The starting design was an antibody Fv modelled against an Ecp2 effector domain-containing protein from Stachybotrys. Structures and binding outcomes here are all computed predictions, not measurements.

Target: MRVSGLLAIVPLIAGVQSQGVGVGVKFEVSTNLEDCNAARPFVGWAGWYDDVDECNQLLDPVPNPRYGNAARATLVNPGWAVELFSELNCWGDSIYLDTPYACEATASGAVLHSWRLVRT

Starting design: VH: QVQLQQSGPEVVKPGASVKMSCKASGYTFTGFSMHWVRQKPGQGLDWIGYIKPKDGYTDYDEKFKGKATLTSDTSTSTAYMELSSLRSEDTAVYYCARLSERYAASGAWAYWGQGTLVTVSS VL: DIVMTQSPDSLAVSLGERVTMNCKSSQSLHRPHHGKNSLAWYQQKPGQSPKLLIYWASTRDSGVPDRFSGSGSGTDFTLTISSVQAEDVAVYYCQQGYSKPTFGGGTKLEIK

Co-folded model of the target and the binder:
């Protein structure tokens, strides 16, 4: 936090990311637990504080959808977690990511379809 | 101070369409999904579907696909439901409802509109 | 869809009596990571919209009198009114929020 005239700091307002944008959790989805443990994800997301409790559909229906039943967090800020669900709309069975680099998979092998940032 | 104010009762003929409104106040409209529920006379409650005002996403119970269409207008903080091809069995009170901001994960609706009666009569 | 079954369909009791009504789901509503069940109870008085009484199976919403309590877990849930008052005349509905929302058929409470 320095006044103008210093090289590196400013702009606290120089880009959106420099304003201390609130990311609670970053996470990655993998096809299965084996791929998750081998650090082979196919997609990653960030849960922003402003969107806490809002449900996010993980993938749109597209001609070549990627499917996965496992995920891990890669960043967890204290007090935050991500819950991922086997159904759209944050319904159904779920996994819960509150520890960085700890892979979780649905017990049934069900594909993950939605997620939300939650407070712990 | 969360309030959901619904439009007034409608009397329509079979085959017609009706569009009702649910005006929200006392909270950030784009921050919460709006759910819709039907109650036929003297009967229980049926979930119809919901809309996420932030991006317009909708989902419907299967029996309301093709019957109900949910939209919203963020500039007026108003959600809409249009019912098409109405029949006498569509006579009901229709409610809008919103999840609790504190316990949304519970799936409980803390806020309900007063209901819009739709009467389909020949 | 998760089927919700309420019993009894109706009750008639005297003022001050203890009332118990039941709700059963066709599958577990337990969320292990929350340690809670996605079950809500609503009161609907004649001519009014539903009002939330209980969420997470046993937590009273703000402003709900202490005489209302919820209990149960998994698939079996109970709403209890410890001492029924005249203003408690209503239909009571349970609702699951684990998946696509579904409601029980209701229990009608009357004062005899």
């Amino acid at each position: 936090m320095r006044v103008s005239g210093l090289l590196a700091i400013v702009p606290l307002i120089a880009g959106v990311q420099s304003q201390g944008v609130g990311v609670g959790v970053k996470f990655e989805v993998s096809t299965n637990l084996e791929d998750c443990n081998a650090a082979r994800p196919f997609v990653g997301w960030a849960g922003w504080y402003d969107d806490v409790d809002e449900c996010n559909q993980l993938l749109d229906p597209v001609p070549n959808p990627r499917y996965g039943n496992a995920a891990r967090a890669t960043l967890v800020n204290p007090g935050w977690a991500v819950e991922l669900f086997s159904e759209l709309n944050c319904w159904g069975d779920s996994i819960y990511l509150d520890t960085p680099y700890a892979c979780e998979a649905t017990a049934s092998g069900a594909v993950l379809h939605s997620w939300r940032l939650v407070r712990t | 101070q969360v309030q959901l104010q619904q439009s007034g009762p409608e009397v329509v003929k079979p085959g017609a369409s009706v569009k009702m409104s649910c005006k929200a106040s006392g909270y950030t409209f784009t921050g919460f999904s709006m759910h819709w529920v039907r109650q036929k006379p003297g009967q229980g409650l049926d979930w119809i579907g919901y809309i996420k005002p932030k991006d317009g996403y909708t989902d419907y119970d299967e029996k309301f696909k093709g019957k109900a269409t949910l939209t919203s207008d963020t500039s007026t903080s108003t959600a809409y439901m249009e019912l098409s091809s109405l029949r006498s069995e569509d006579t009901a009170v229709y409610y809008c409802a919103r999840l609790s901001e504190r316990y949304a994960a519970s799936g409980a609706w803390a806020y309900w509109g007063q209901g819009t009666l739709v009467t389909v009569s020949s | 869809d998760i089927v919700m079954t309420q019993s009894p369909d109706s009750l008639a009791v005297s003022l001050g009596e203890r009332v118990t009504m039941n709700c059963k789901s066709s599958q577990s509503l337990h969320r292990p990571h929350h340690g809670k069940n996605s079950l809500a109870w609503y009161q609907q008085k004649p001519g009014q919209s539903p009002k939330l009484l209980i969420y997470w199976a046993s937590t009273r919403d703000s402003g709900v009198p202490d005489r209302f309590s919820g209990s149960g877990s998994g698939t079996d849930f109970t709403l209890t009114i410890s001492s029924v008052q005249a203003e408690d005349v209503a239909v009571y509905y349970c609702q699951q929020g684990y998946s696509k929302p579904t409601f029980g058929g209701g229990t009608k409470l009357e004062i005899k």

Numbering is sequential along each chain. Heavy W47, light K100 and light P101 gathered around target W91. Heavy Y50 and D59 hydrogen-bonded to target N89, and heavy K54 formed a salt bridge with target D51. Light Y98 paired backbones with target G92, while CDR-L1 reached target E83, F85 and Y96.

Following R to N at light 31, predicted binding was far worse. This CDR-L1 arginine had lain against target F85 and hydrogen-bonded to the target G92 backbone. The variant had no reliable pose, perhaps because asparagine is too short to do both jobs.

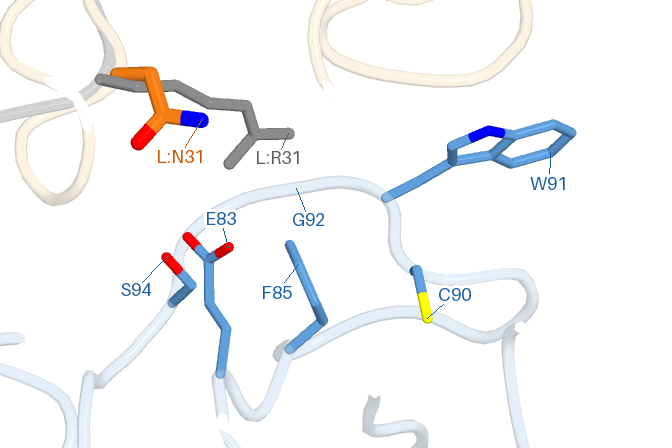
Light R31N laid onto the earlier pose near target F85 and G92, with the old side chain gray, the new one orange and the target blue. Here and below, any dashes link polar atoms that lie close in one sampled model; the discussion ignores those that don't recur across predictions.

A variant with A to M at heavy 105 and K to W at light 100 was predicted to be strongly detrimental. The alanine had grazed target R116, and the lysine had rested on target W91. No dependable pose emerged, and neither enlargement can be blamed separately.

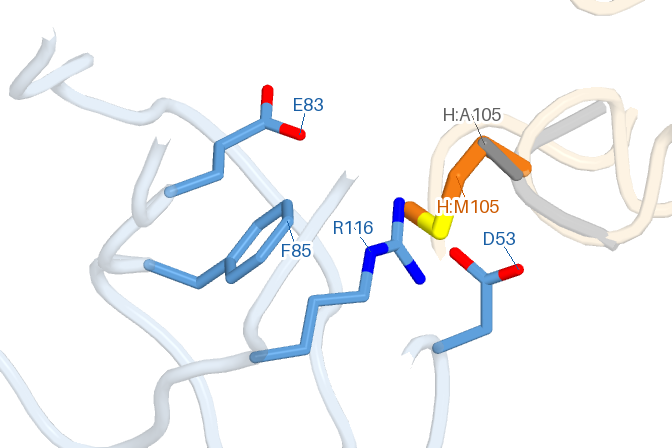
Heavy A105M laid onto the earlier pose near target D53 and R116.

Introduced together, G to T at heavy 31 and Y to F at heavy 50 were neutral for predicted binding. Position 31 lost a faint touch on target E54. Phenylalanine still packed on target N89 without tyrosine's hydrogen bond, suggesting the hydroxyl was dispensable. Neither edit was kept.

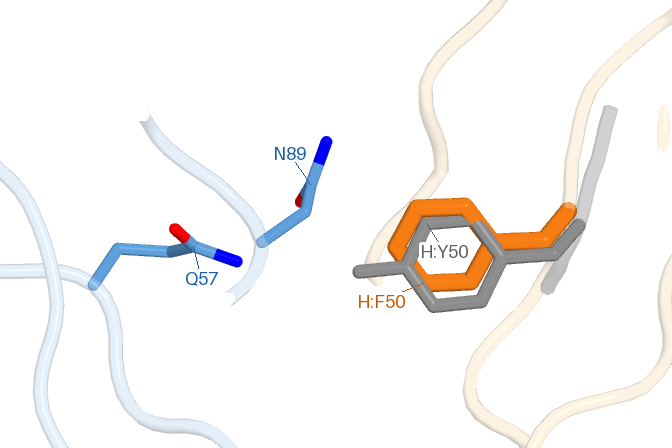
Heavy Y50F beside target Q57 and N89.

With Y to W at heavy 57, the predicted hold was firmer. Tryptophan preserved this CDR-H2 position's packing on target Q57 and added a hydrogen bond to target N89, while heavy K52 gained one to target N56. A broad ring carrying an NH donor plausibly suited these amide side chains. This became the working design.

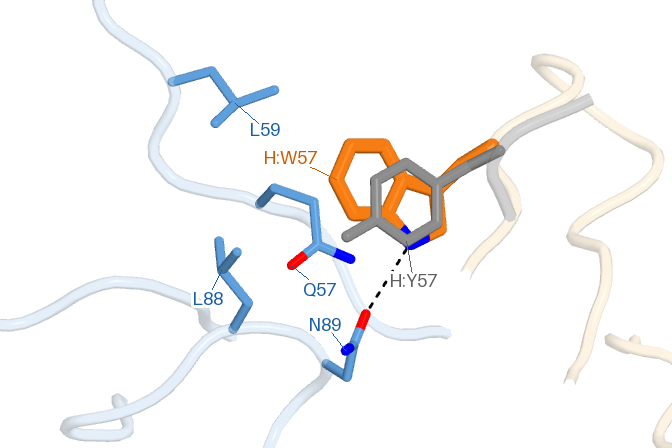
Heavy Y57W among target Q57, L59 and N89.

Next came W to I at heavy 57 with K to P at light 100, and predicted affinity worsened sharply. The edits removed the ring serving target Q57 and N89 and the long chain against target W91. The variant found no convincing pose, and either loss could have been responsible.

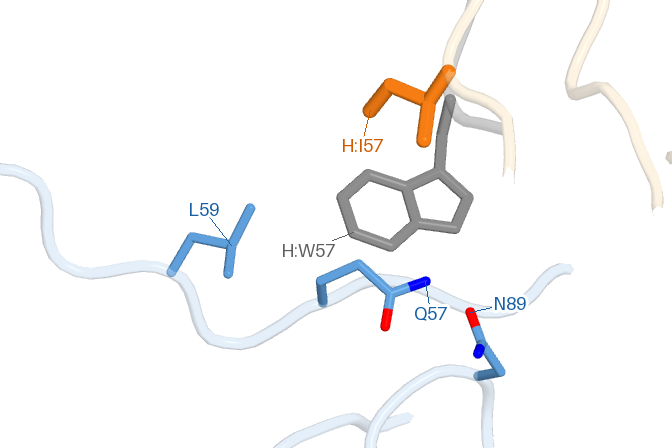
Heavy W57I laid onto the earlier pose near target Q57, L59 and N89.

After G to D at heavy 31, D to G at heavy 59, H to E at light 34 and S to D at light 99, expected binding was much worse. The original residues had, respectively, brushed target E54, hydrogen-bonded to N89, hydrogen-bonded to E83 and packed on W91. No trustworthy pose remained. Adding carboxylates to face an acidic surface may have caused repulsion, though the edits were not separated.

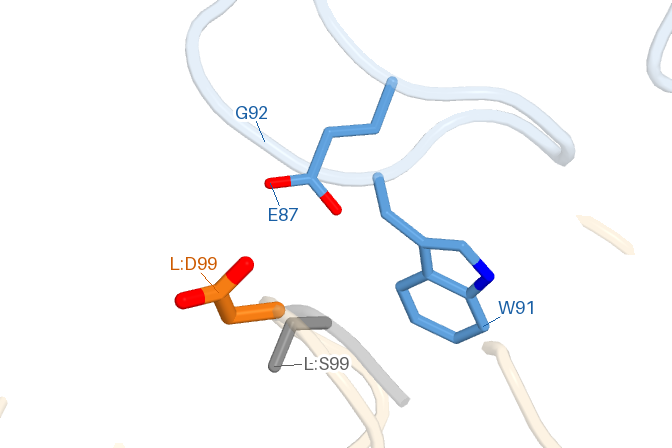
Light S99D near target E87, W91 and G92.

Pairing A to K at heavy 104 with H to Y at light 34 was predicted to be beneficial. The CDR-H3 lysine packed on target D53 as alanine had, with no salt bridge, though its charge may have suited the acidic loop. Tyrosine kept the hydrogen bond to target E83 and added packing against it. Elsewhere, heavy K54 gained a salt bridge to target E54 and light Y98 packed on target D93, while heavy-chain hydrogen bonds to target E54, N56 and Q57 disappeared. Both edits entered the working design, their individual contributions unresolved.

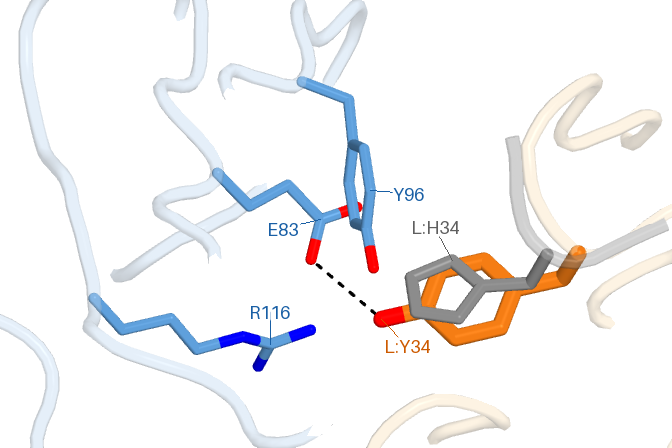
Light H34Y near target E83, Y96 and R116.

In CDR-L3, Y to A at light 98 with K to S at light 100 was a large setback for predicted binding. Alanine retained the backbone bond to target G92 but lost the packing on target G92 and D93 and the hydrogen bond to D93. Serine still touched target W91. Light R31 traded its bond to target G92 for a salt bridge with E83, near the like charge of target R116. Backbone pairing apparently could not make up for the smaller side chains.

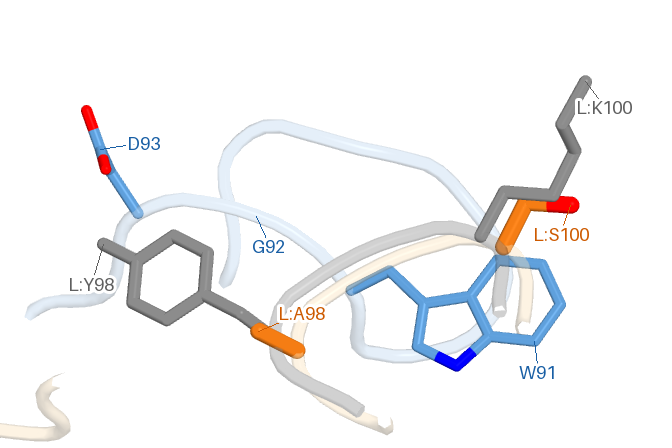
Light Y98A and K100S beside target W91, G92 and D93.

Against the working design, W to I at heavy 57 with Y to H at light 34 gave a much looser predicted hold. Tryptophan had by then covered target L59 as well as Q57 and N89, whereas isoleucine made no lasting contact. Histidine still bonded to target E83 but lost the packing, so both sites gave something up.

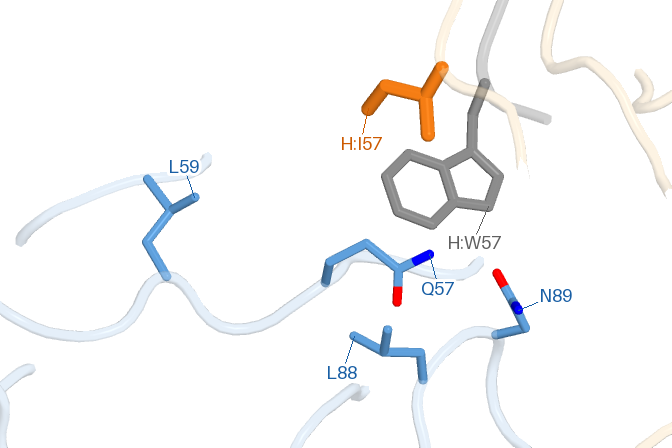
Heavy W57I near target Q57, L59 and N89.

Another variant changed the heavy chain with K to V at 52, W to I at 57, K to S at 104 and A to G at 105. Predicted affinity fell steeply, and the pose was uncertain. K52 had formed a salt bridge with target E54 and bonded to the target C55 backbone, which valine cannot do. Side chains facing target Q57, D53 and R116 also shrank, leaving no single culprit.

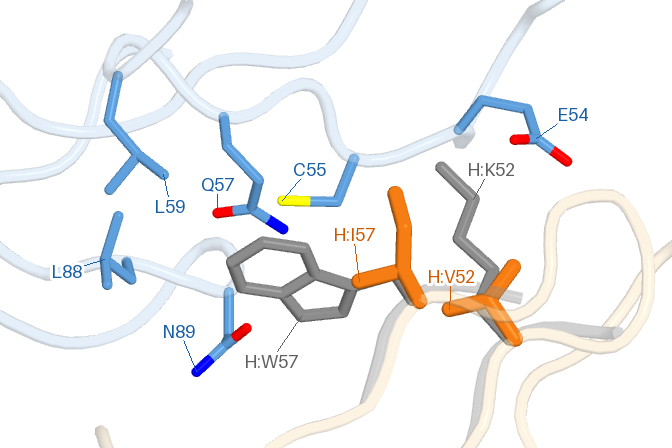
Heavy W57I and K52V laid onto the earlier pose near target E54, C55, Q57 and N89.

Following W to L at heavy 57 and Y to T at light 98, modelled binding was far worse. One ring had covered target Q57, L59 and N89, the other target G92 and D93. No credible pose was found, possibly because smaller branched residues could not replace those flat surfaces.

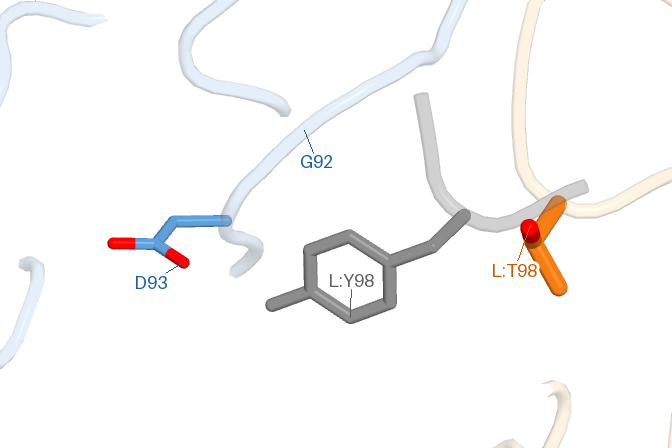
Light Y98T near target G92 and D93.

The variant with G to S at light 97 came out as inconsequential for predicted binding. Glycine had made no steady contact, and serine only skimmed target W91. It was not kept.

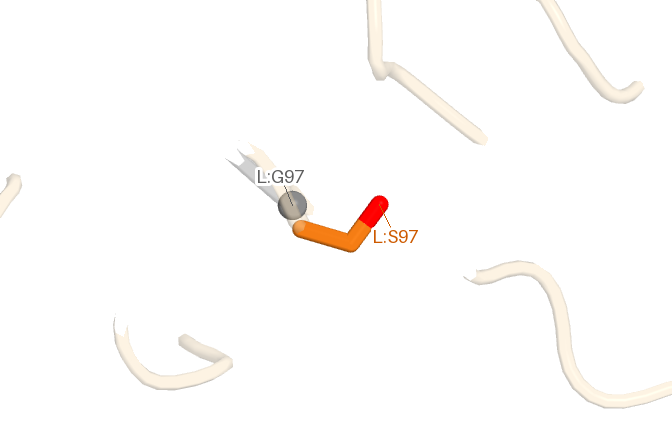
Light G97S, with no target residue close enough to draw.

Introduced alone, A to L at heavy 105 was neutral for expected binding. Leucine turned a marginal touch on target R116 into real packing, but that extra contact brought no clear benefit. The working design stayed as it was.

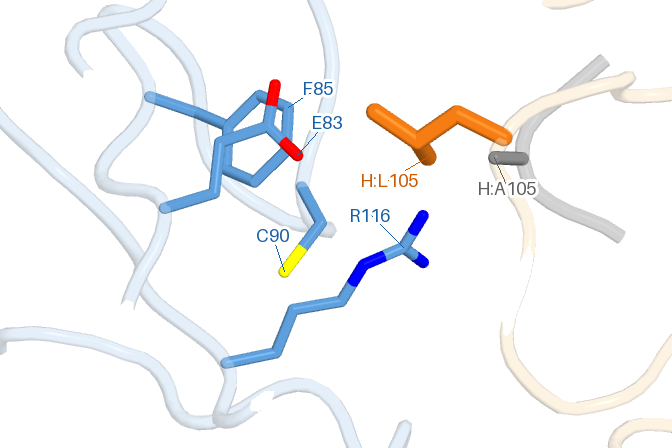
Heavy A105L near target F85 and R116.

With Y to R at heavy 50, the predicted hold was far looser. Arginine still packed on and hydrogen-bonded to target N89, so the local contacts did not explain it. However, heavy W57 lost its bond to target N89, heavy K54 its salt bridge to target E54, and light Y98 its packing on target D93, despite some gains nearby. Since phenylalanine had been tolerated, a ring here may support the surrounding interface.

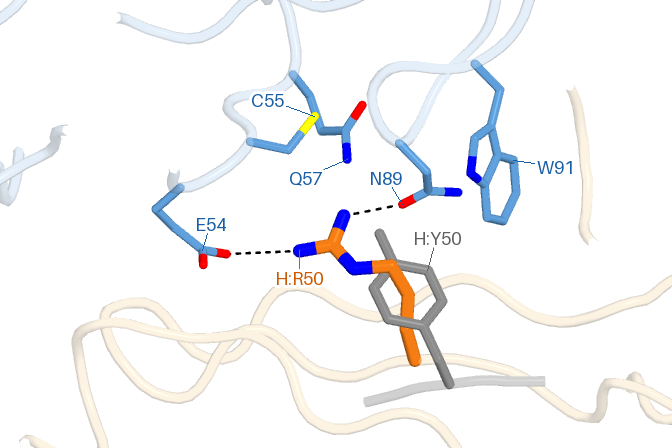
Heavy Y50R near target E54, Q57, N89 and W91.

For W to Y at heavy 57 with K to P at light 100, predicted affinity worsened greatly. Tyrosine only brushed target Q57, L88 and N89, while proline still met target W91. Light S99 lost a hydrogen bond to target E87, and contacts with target E54 and D93 also went. The reversal at 57 undid an earlier gain, and proline may additionally have distorted CDR-L3.

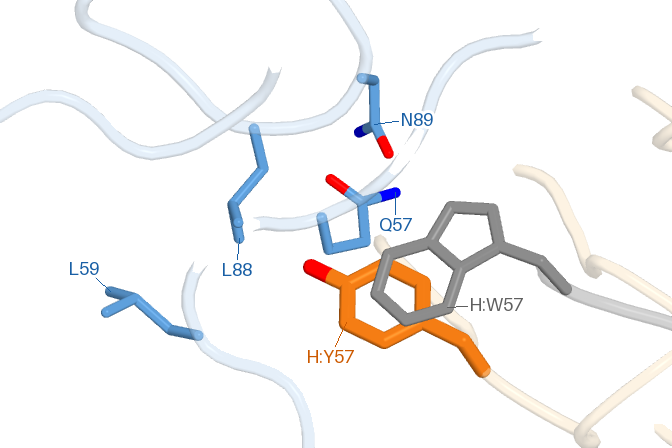
Heavy W57Y near target Q57, L88 and N89.

After F to V at heavy 32, Y to F at heavy 50, A to L at heavy 105 and G to S at light 97, predicted binding was better. F50 gave up the hydrogen bond to target N89 but packed on both N89 and W91. L105 spread across target D53, R116 and V118. Light S97 grazed target W91, and heavy 32 had no steady contact before or after. The edits at 50, 105 and 97 had appeared in neutral variants, so the gain may have come from their combination or indirectly from V32. All were carried forward.

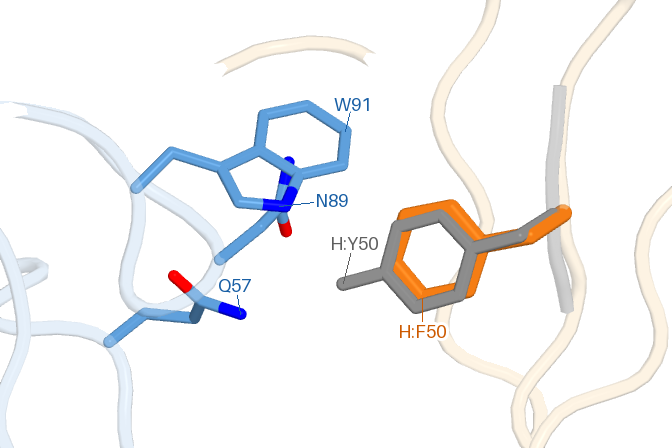
Heavy Y50F beside target Q57, N89 and W91.

The variant with S to A at light 38 was predicted to be inconsequential. Neither side chain held a contact with the target, and serine stayed.

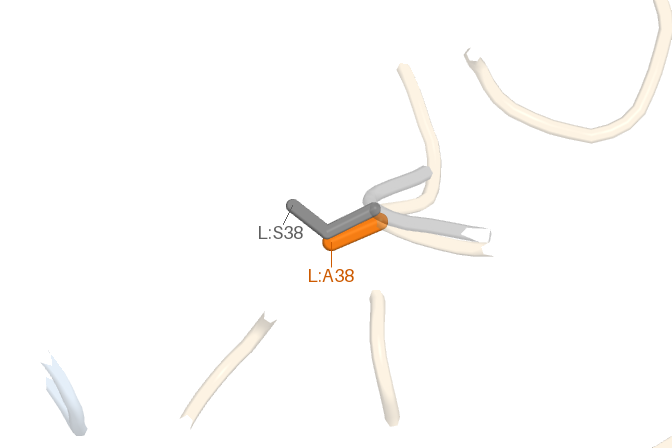
Light S38A, with no target residue near enough to show.

The best design overall thus carried heavy F32V, Y50F, Y57W, A104K and A105L with light H34Y and G97S. It had a confidently modelled interface and was predicted to bind far better than the start.

Final design: VH: QVQLQQSGPEVVKPGASVKMSCKASGYTFTGVSMHWVRQKPGQGLDWIGFIKPKDGWTDYDEKFKGKATLTSDTSTSTAYMELSSLRSEDTAVYYCARLSERYKLSGAWAYWGQGTLVTVSS VL: DIVMTQSPDSLAVSLGERVTMNCKSSQSLHRPHYGKNSLAWYQQKPGQSPKLLIYWASTRDSGVPDRFSGSGSGTDFTLTISSVQAEDVAVYYCQQSYSKPTFGGGTKLEIK

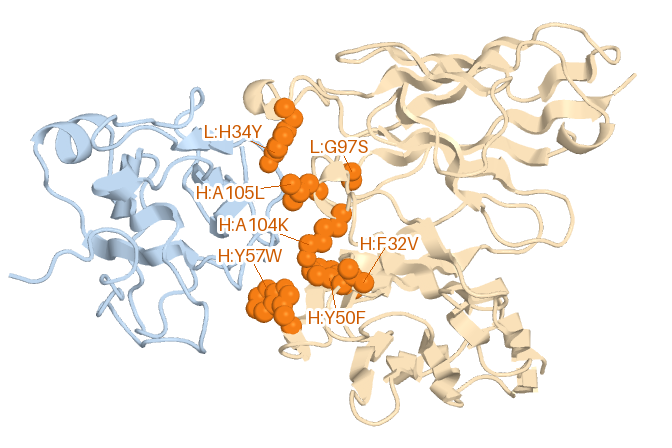
The final complex, with the target pale blue, the binder pale orange and side chains that differ from the start as orange spheres.

Taken together, the predictions favored aromatic cover around target N89 and W91: tryptophan at heavy 57 and phenylalanine or tyrosine at heavy 50, with heavy W47, light K100 and light P101 against W91. They favored arginine at light 31 for target F85 and G92, and tyrosine at light 98 for target G92 and D93. With the evidence coming from combined edits, they also favored lysines at heavy 52 and 104, alongside heavy K54, facing the target's acidic D51–E54 stretch, tyrosine at light 34 for target E83, and leucine at heavy 105 for target R116 and V118.

The predictions argued against asparagine at light 31 and arginine at heavy 50. Less directly, they disfavored aliphatic residues at heavy 57, shrinking light Y98, replacing light K100 and adding acidic side chains to this interface.